The target was a transcriptional regulator of the HxlR family.

Target sequence: MEVTERPARFDAFAANCPSRRLLDTIGDKWASLVIVALGLTGRMRYSELSARIAGVSQKMLTQTLRHLERDGLVSRTVTPSVPVRVDYELTPLGRSLLGIMRHLKEWAEEHMPEVDRARAEYDRR

Starting binder sequence: SSEEAEREFQRQYQELWEFADRSQSRFDRQIRRAERIVERAEASGSEERIRRGKRRAGRIVFSALARKAADIYAIAEGLEKLQKAHDS

Computed backbone of the complex, before any changes:
Amino acid sequence: MEVTERPARFDAFAANCPSRRLLDTIGDKWASLVIVALGLTGRMRYSELSARIAGVSQKMLTQTLRHLERDGLVSRTVTPSVPVRVDYELTPLGRSLLGIMRHLKEWAEEHMPEVDRARAEYDRR
Amino acid sequence: SSEEAEREFQRQYQELWEFADRSQSRFDRQIRRAERIVERAEASGSEERIRRGKRRAGRIVFSALARKAADIYAIAEGLEKLQKAHDS
Repeated sequence: MEVTERPARFDAFAANCPSRRLLDTIGDKWASLVIVALGLTGRMRYSELSARIAGVSQKMLTQTLRHLERDGLVSRTVTPSVPVRVDYELTPLGRSLLGIMRHLKEWAEEHMPEVDRARAEYDRR
Repeated sequence: SSEEAEREFQRQYQELWEFADRSQSRFDRQIRRAERIVERAEASGSEERIRRGKRRAGRIVFSALARKAADIYAIAEGLEKLQKAHDS
């Protein structure tokens, strides 16, 4: 794959550029796991996310959800029932990102064996 | 037995989280590698070398993202299946 020439602000290694922030989101295991879990299941309560991602601390899950909400990828809905119900789901922007992640996944499943073979052959030189 | 089933469930969860840790470590290493390539190219002061370094780093980052995405989906699907089996 060849990357087309782009303005400096889309350089993944330029500080504070939009593509670097996207890279950090996809590259963070907790954020990406929350995004995919919501994509697979749909709307989930905090307790359901916590149980699903049992390895995450409450502090880390809360912080992760806050960051995703701040970035507009996840929405938090409070239902004033008794007891109060709090639900999370992907926004339209979050679903757009999930679509990109799914295409990356499909590419990897199809091509990474070939990539790994090419790397091994190169490293033998 | 119920105790055996719980131990098997915990073992499978542990294996999945170990995979997740390895996946994150591999991703982080590839990003650092790409960063070093760009840093070295920029230090050269050559516009041509900088351009080539950024293209190579871009390919490394893309490959790392693709593998990470596949790993995250496998982890998320595995967690869902384990939770469903445990809850039933």

All structures and binding outcomes described here were predicted computationally rather than measured.

## Variant 1: A69R

In our computational screen, A69R was predicted to weaken binding greatly relative to the starting design, which served as the template. Ala69, on helix 2 of the binder, lay against target Leu104 and Lys105. With arginine there, no reliable complex could be modelled. A long, positive side chain probably could not fit a space suited to a methyl group, particularly beside a lysine.

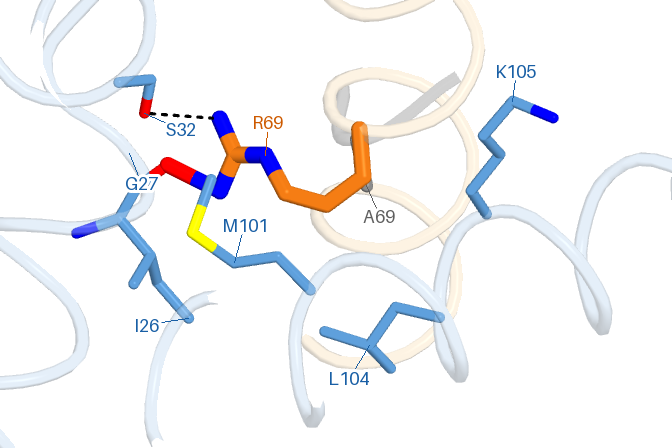
The A69R site, with the old side chain in gray, the new one in orange and target residues, including Leu104 and Lys105, in blue. The close-ups each come from a single predicted structure, whose polar contacts are dashed; the text counts only contacts that most of the models share.

## Variant 2: Q24L

Q24L was evaluated for its effect on binding, and the prediction was unfavorable. Gln24, on binder helix 1, formed hydrogen bonds to the backbone of target Gly27 and Lys29. Leucine still rested against Lys29, but its nonpolar side chain could not make those bonds, which likely explains the decline. Binder Ile31 also lost contact with target Leu23.

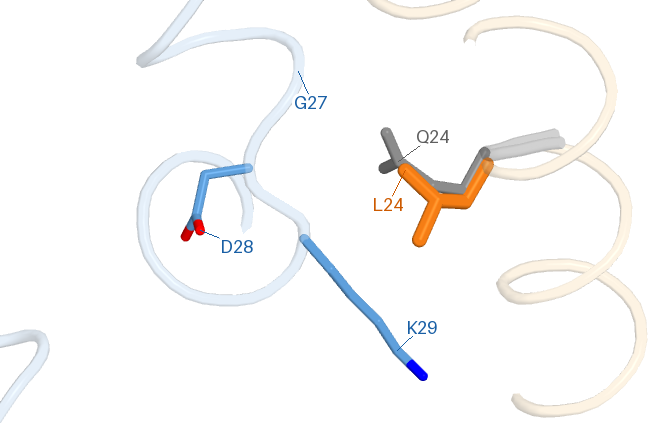
Q24L beside target Gly27, Asp28 and Lys29.

## Variant 3: Q24R

Given Q24R, the binder was expected to bind the target less well. Arginine only grazed target Gly27 and Lys29, and the backbone hydrogen bonds were again absent. Polarity alone therefore seemed insufficient without the reach and geometry of glutamine. New contacts from binder Trp17 to target Lys29 and from binder Ile72 to target Met101 did not compensate.

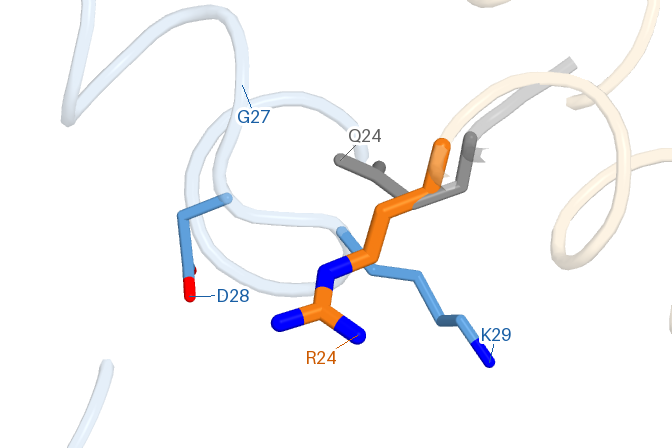
Q24R with target residues Gly27 to Lys29.

## Variant 4: F27L

The predicted effect of F27L, judged against the template, was a reduction in binding. Phe27, on binder helix 1, lay over target Gly27, as did the leucine that replaced it. Binder Gln24 stopped packing against target Lys29, while binder Tyr13 gained a hydrogen bond to the backbone of target Gly55. A flat ring may cover the backbone exposed at a glycine better than a smaller, branched side chain.

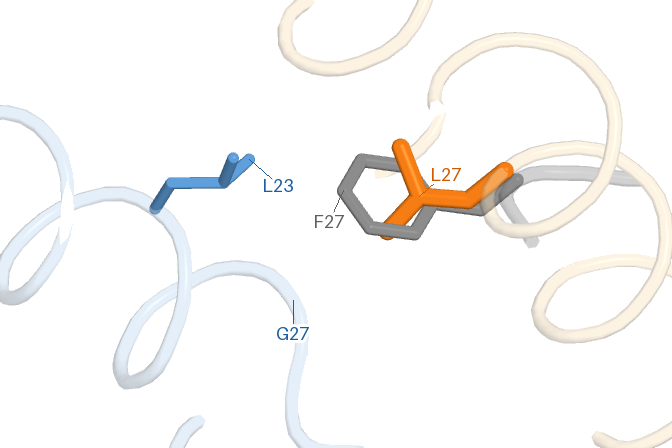
F27L next to target Leu23 and Gly27.

## Variant 5: S25E

S25E was predicted to strengthen binding, and this variant became the template. Neither serine nor glutamate at this position on binder helix 1 made a persistent contact with the target, so the interface did not explain the gain. Glutamate favors helices more than serine does and may have steadied the segment carrying binder Gln24.

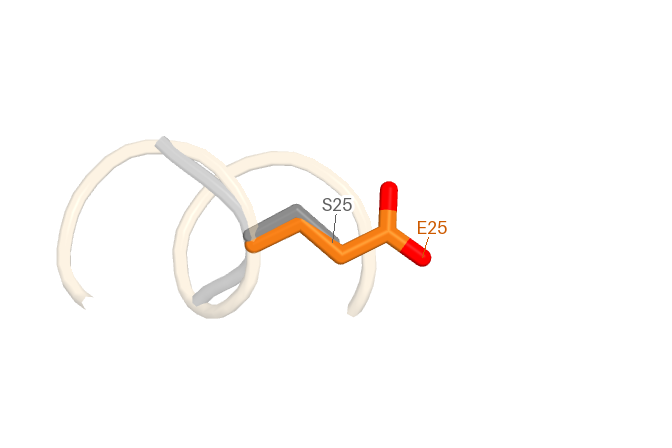
S25E on the binder, with no target residue near enough to be drawn.

## Variant 6: Q30K, E35V and I72L

Q30K, E35V and I72L were evaluated together, and the binding prediction was strongly unfavorable. On binder helix 1, Gln30 had only brushed target Arg119, whereas Glu35 had contacted target Phe13 and formed a salt bridge with Arg20. Ile72, on binder helix 2, had sat against target Ser32, Leu33 and Val36. The variant could not be placed reliably on the target. Valine cannot form the salt bridge, and leucine branches differently from isoleucine, but no mutation could be singled out.

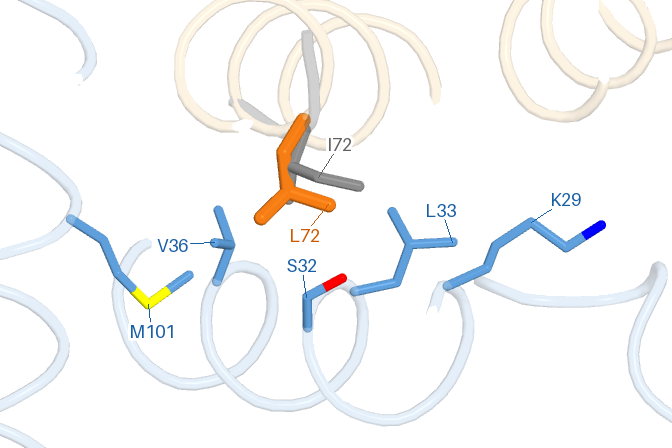
I72L among target Lys29, Ser32, Leu33, Val36 and Met101.

## Variant 7: R33W

With R33W, the binder was expected to bind about as well as before, and the template was retained. Arg33, on binder helix 1, lay close to the similarly charged target Arg119. Tryptophan removed that pairing but made only a glancing contact in its place, suggesting that any repulsion there had cost little.

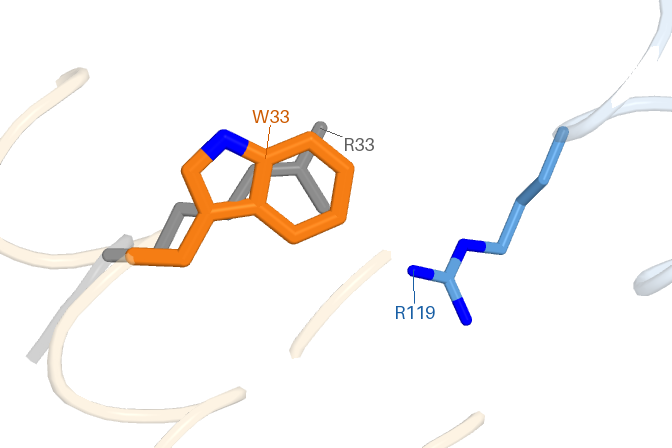
R33W near target Arg119.

## Variant 8: Y73D

Relative to the template, the computed effect of Y73D was a large reduction in binding. Tyr73, on binder helix 2, was nestled among target Val36, Met101, Arg102 and Lys105, and aspartate left no dependable model of the complex. Although arginine and lysine might seem to invite an acid, their long hydrocarbon segments, together with valine and methionine, probably formed a surface better suited to a ring.

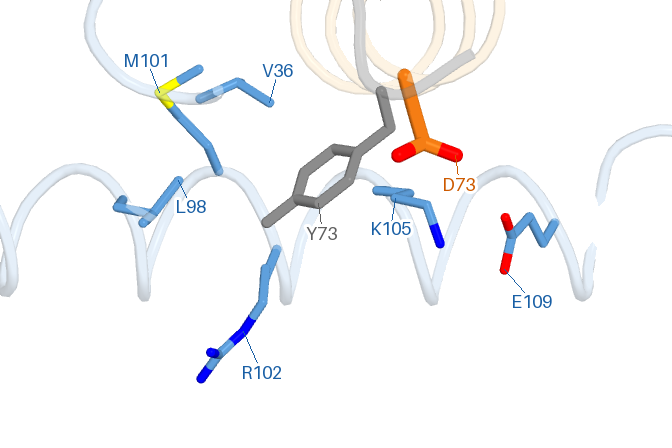
Y73D with target Val36, Met101, Arg102, Lys105 and Glu109.

## Variant 9: Y73S

In the screen, Y73S was predicted to weaken binding severely. Serine, like aspartate, gave no credible bound arrangement. Because serine is uncharged, the acid's charge was unlikely to be the whole explanation at this position. Both mutations removed the broad ring that had spanned target Val36, Met101, Arg102 and Lys105.

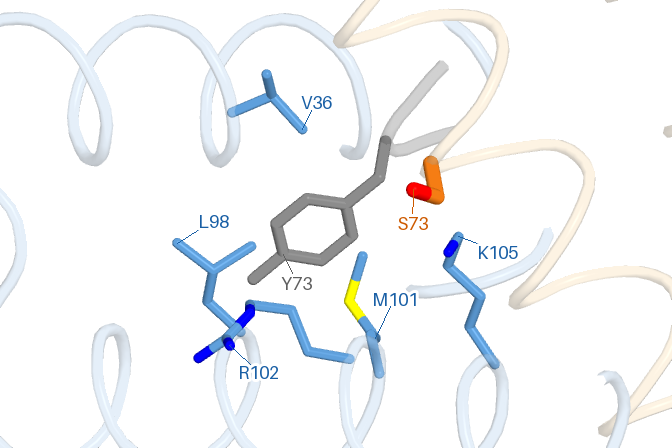
Y73S facing target Val36, Leu98, Met101, Arg102 and Lys105.

## Variant 10: E35R, K68I and A69K

The combination of E35R, K68I and A69K was assessed, and its predicted effect on binding was highly unfavorable. In the template, binder Glu35 paired with target Arg20, binder Lys68 touched target Gly27, and binder Ala69 met target Leu104 and Lys105. No trustworthy complex was obtained for the variant. Charge reversal opposite Arg20 and crowding at binder position 69, reminiscent of A69R, were both plausible causes, although the mutations' effects could not be separated.

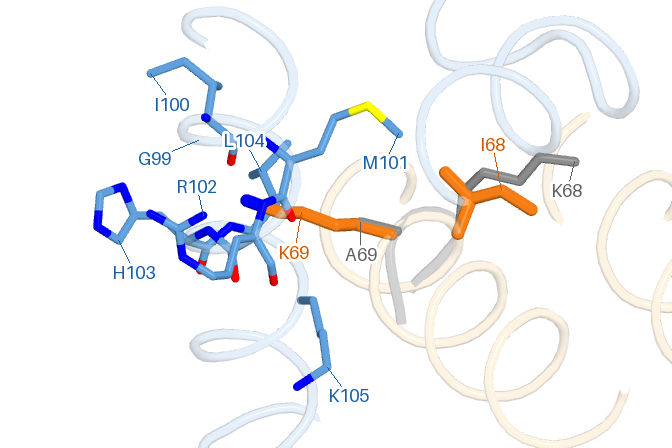
K68I and A69K laid onto the earlier design's pose, beside target residues Gly99 to Lys105.

## Variant 11: E35Y, A70Y and I75F

A binder carrying E35Y, A70Y and I75F was expected to bind far less well. Aromatic rings replaced binder Glu35, the partner of target Arg20, and the helix 2 residues Ala70 and Ile75, which had contacted target Lys105 and Leu33, respectively. The binder's position on the target became uncertain. Removal of the salt bridge, excess bulk along helix 2, or both could have been responsible.

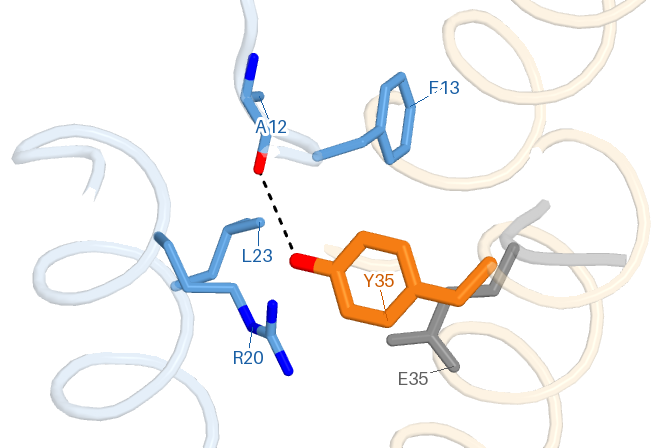
E35Y near target Ala12, Phe13, Arg20 and Leu23.

## Variant 12: Q24N

Judged against the template, Q24N produced a large reduction in predicted binding. Asparagine touched target Lys29 but lacked glutamine's hydrogen bonds to the backbone of Gly27 and Lys29. Binder Trp17 gained contact with target Lys29, and binder Gln83 no longer packed against target Arg52. Asparagine carries the same amide on a chain one carbon shorter, so it probably could not reach the same partners. All three replacements of binder Gln24 thus lost these bonds and fared worse.

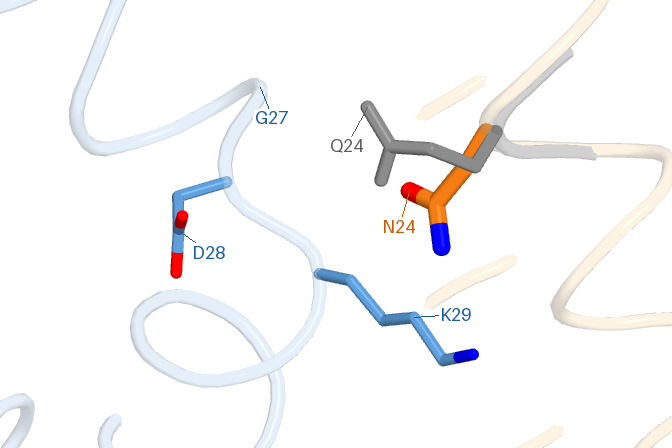
Q24N alongside target Gly27, Asp28 and Lys29.

## Variant 13: K68F

Our screen predicted that K68F would strengthen binding greatly, and the mutation joined S25E in the template. Lys68, on binder helix 2, had contacted only target Gly27, whereas phenylalanine extended across Ile26, Gly27, Asp28 and Lys29. A rigid, flat ring likely covered this stretch better than a flexible, charged chain.

Other contacts shifted as well. Binder Trp17 exchanged its contact with target Gly55 for packing and a backbone hydrogen bond at Ala54. Binder Ile72 traded target Val36 for Lys29, and binder Leu79 lost contact with target Arg52.

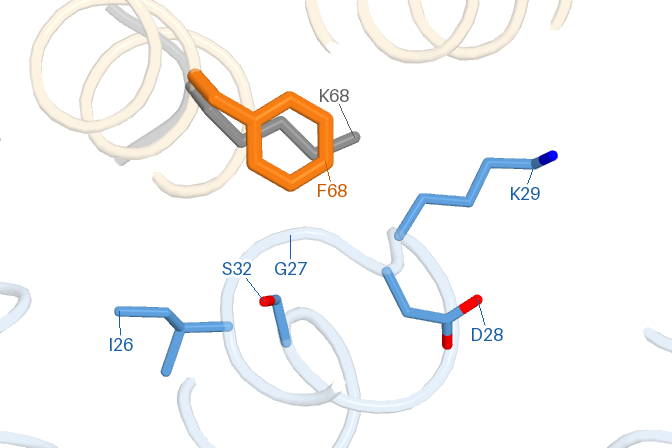
K68F with target Ile26, Gly27, Asp28, Lys29 and Ser32.

## Variant 14: Y73F

Y73F was evaluated against the new template, and the binding prediction was neutral, so it was not kept. Phenylalanine preserved the contacts with target Val36, Met101, Arg102 and Lys105 and added Leu98. Among other shifts, binder Glu77 reached target Leu40, and binder Trp17 returned from target Ala54 to Gly55. Taken with the aspartate and serine variants, this suggested that the ring mattered at binder position 73 and the hydroxyl was dispensable.

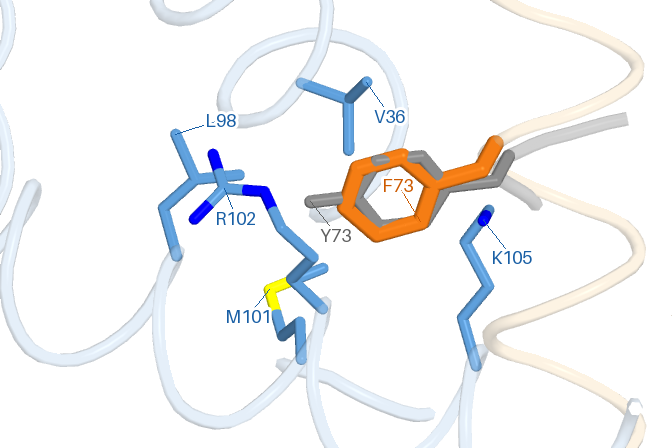
Y73F among target Val36, Leu98, Met101, Arg102 and Lys105.

## Variant 15: I75Y

Given I75Y, the binder was expected to bind much more weakly. Tyrosine maintained isoleucine's contact with target Leu33 and added a hydrogen bond to the backbone of Ala54. However, binder Trp17 lost its own bond to that residue and its packing against target Leu33 and Ile53, gaining only Gly55. The tyrosine appeared to displace a neighbor, illustrating how a new hydrogen bond can accompany a net loss.

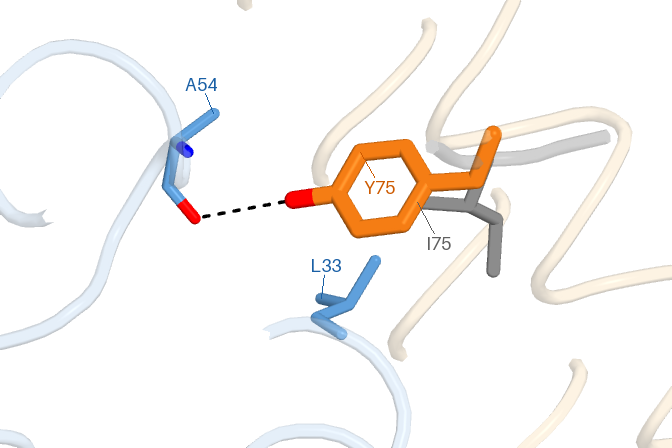
I75Y beside target Leu33 and Ala54.

## Variant 16: F27Y, I75L and L79F

The joint effect of F27Y, I75L and L79F, compared with the template, was a reduction in modelled binding. Binder Tyr27 remained over target Gly27 but replaced packing against Leu23 with a hydrogen bond to its backbone. On binder helix 2, Leu75 scarcely reached target Leu33, while Phe79 contacted target Leu33 and Arg52 in addition to Ile53, which Leu79 had already touched. Looser packing at binder position 27 or 75 may have outweighed the gains, but the individual contributions remained unresolved.

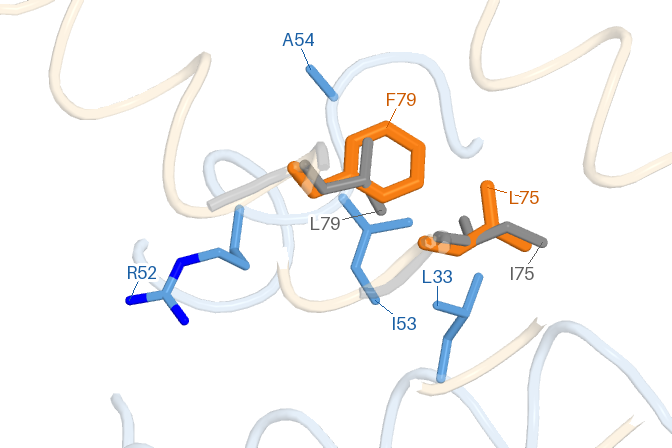
L79F and I75L with target Leu33, Arg52, Ile53 and Ala54.

## Variant 17: E42K

E42K was predicted to leave binding essentially unchanged and was not carried forward. Glu42, on binder helix 1, lay near another acid, target Asp11. Lysine removed the like-charge pairing but formed no lasting contact of its own. As with R33W, relieving an apparent repulsion seemed to offer little.

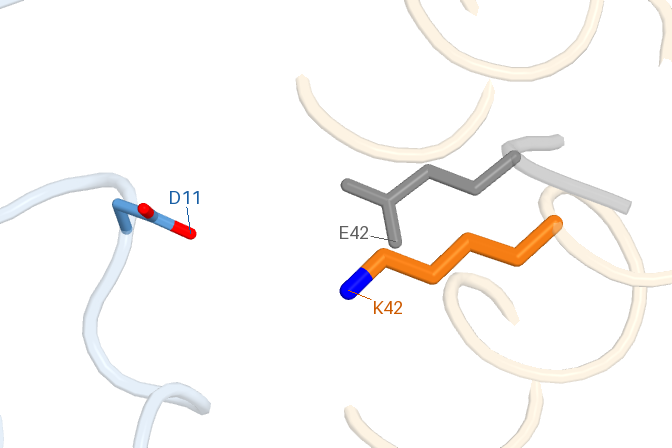
E42K near target Asp11.

## Variant 18: Y13R, W17A and S63L

Y13R, W17A and S63L were evaluated together, and the binding prediction was favorable, so all three entered the template. On binder helix 1, Arg13 kept tyrosine's contact with target Ala54 and added a hydrogen bond to the backbone of Ala51. Binder Ala17 still touched target Ala54 but gave up tryptophan's backbone hydrogen bond there and its packing against Trp30, Leu33 and Ile53. On binder helix 2, Ser63 had only skimmed target Met112 and Val115, whereas leucine settled against both and against Trp107.

Elsewhere, binder Glu77 gained contact with target Leu40 and binder Glu80 formed a hydrogen bond to target Thr41, while binder Ala66 and Gln83 lost their contacts with target Ala108 and Arg52, respectively. Filling the hydrophobic patch with leucine may have offset removal of the tryptophan, but none of these mutations was tested alone.

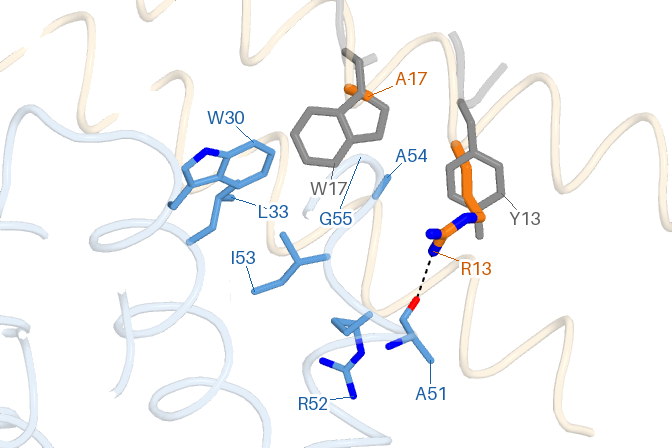
W17A and Y13R with target Trp30, Leu33 and residues Ala51 to Gly55.

## The final design and the target's preferences

Variant 18 was the best design overall. It carried Y13R, W17A, S25E, S63L and K68F, had a confidently modelled interface, and was predicted to bind far better than the starting design.

Final binder sequence: SSEEAEREFQRQRQELAEFADRSQERFDRQIRRAERIVERAEASGSEERIRRGKRRAGRIVFLALARFAADIYAIAEGLEKLQKAHDS

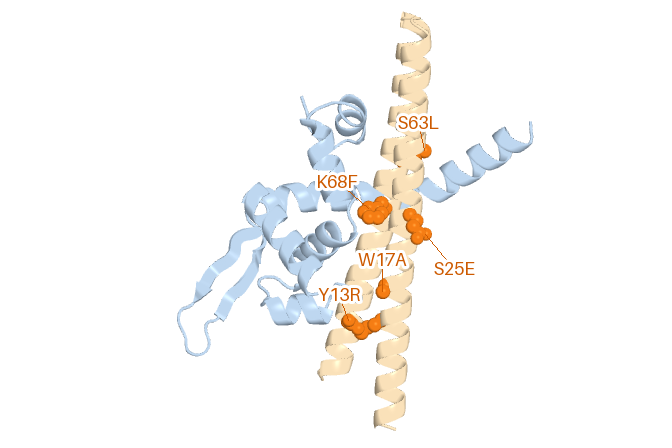
The whole final complex, with the target in pale blue, the binder in pale orange and side chains that differ from the start as orange spheres.

The predictions favored a binder that covered the target surface around Gly27 with aromatic rings at binder positions 27 and 68, and engaged the backbone there through glutamine at position 24. They also favored tyrosine or phenylalanine at binder position 73, against target Val36 and Met101, and a small residue at binder position 69, against target Leu104 and Lys105. Isoleucine remained the preferred residue at binder position 75, beside target Leu33.

Support was less direct for binder Glu35 opposite target Arg20 and for binder Leu63 against target Trp107, Met112 and Val115, since these positions were changed only in combinations, as were binder positions 13 and 17. Glutamate was favored at binder position 25 despite making no steady contact.

On the binder, the predictions argued against a long, charged residue at position 69, short polar residues at 73, tyrosine at 75, leucine at 27, and replacements at 24 that sacrificed the backbone hydrogen bonds. Removing like-charge pairs at positions 33 and 42 brought no evident benefit. Overall, they favored close nonpolar packing and precisely placed hydrogen bonds, with added bulk only where the target and neighboring binder residues left room for it.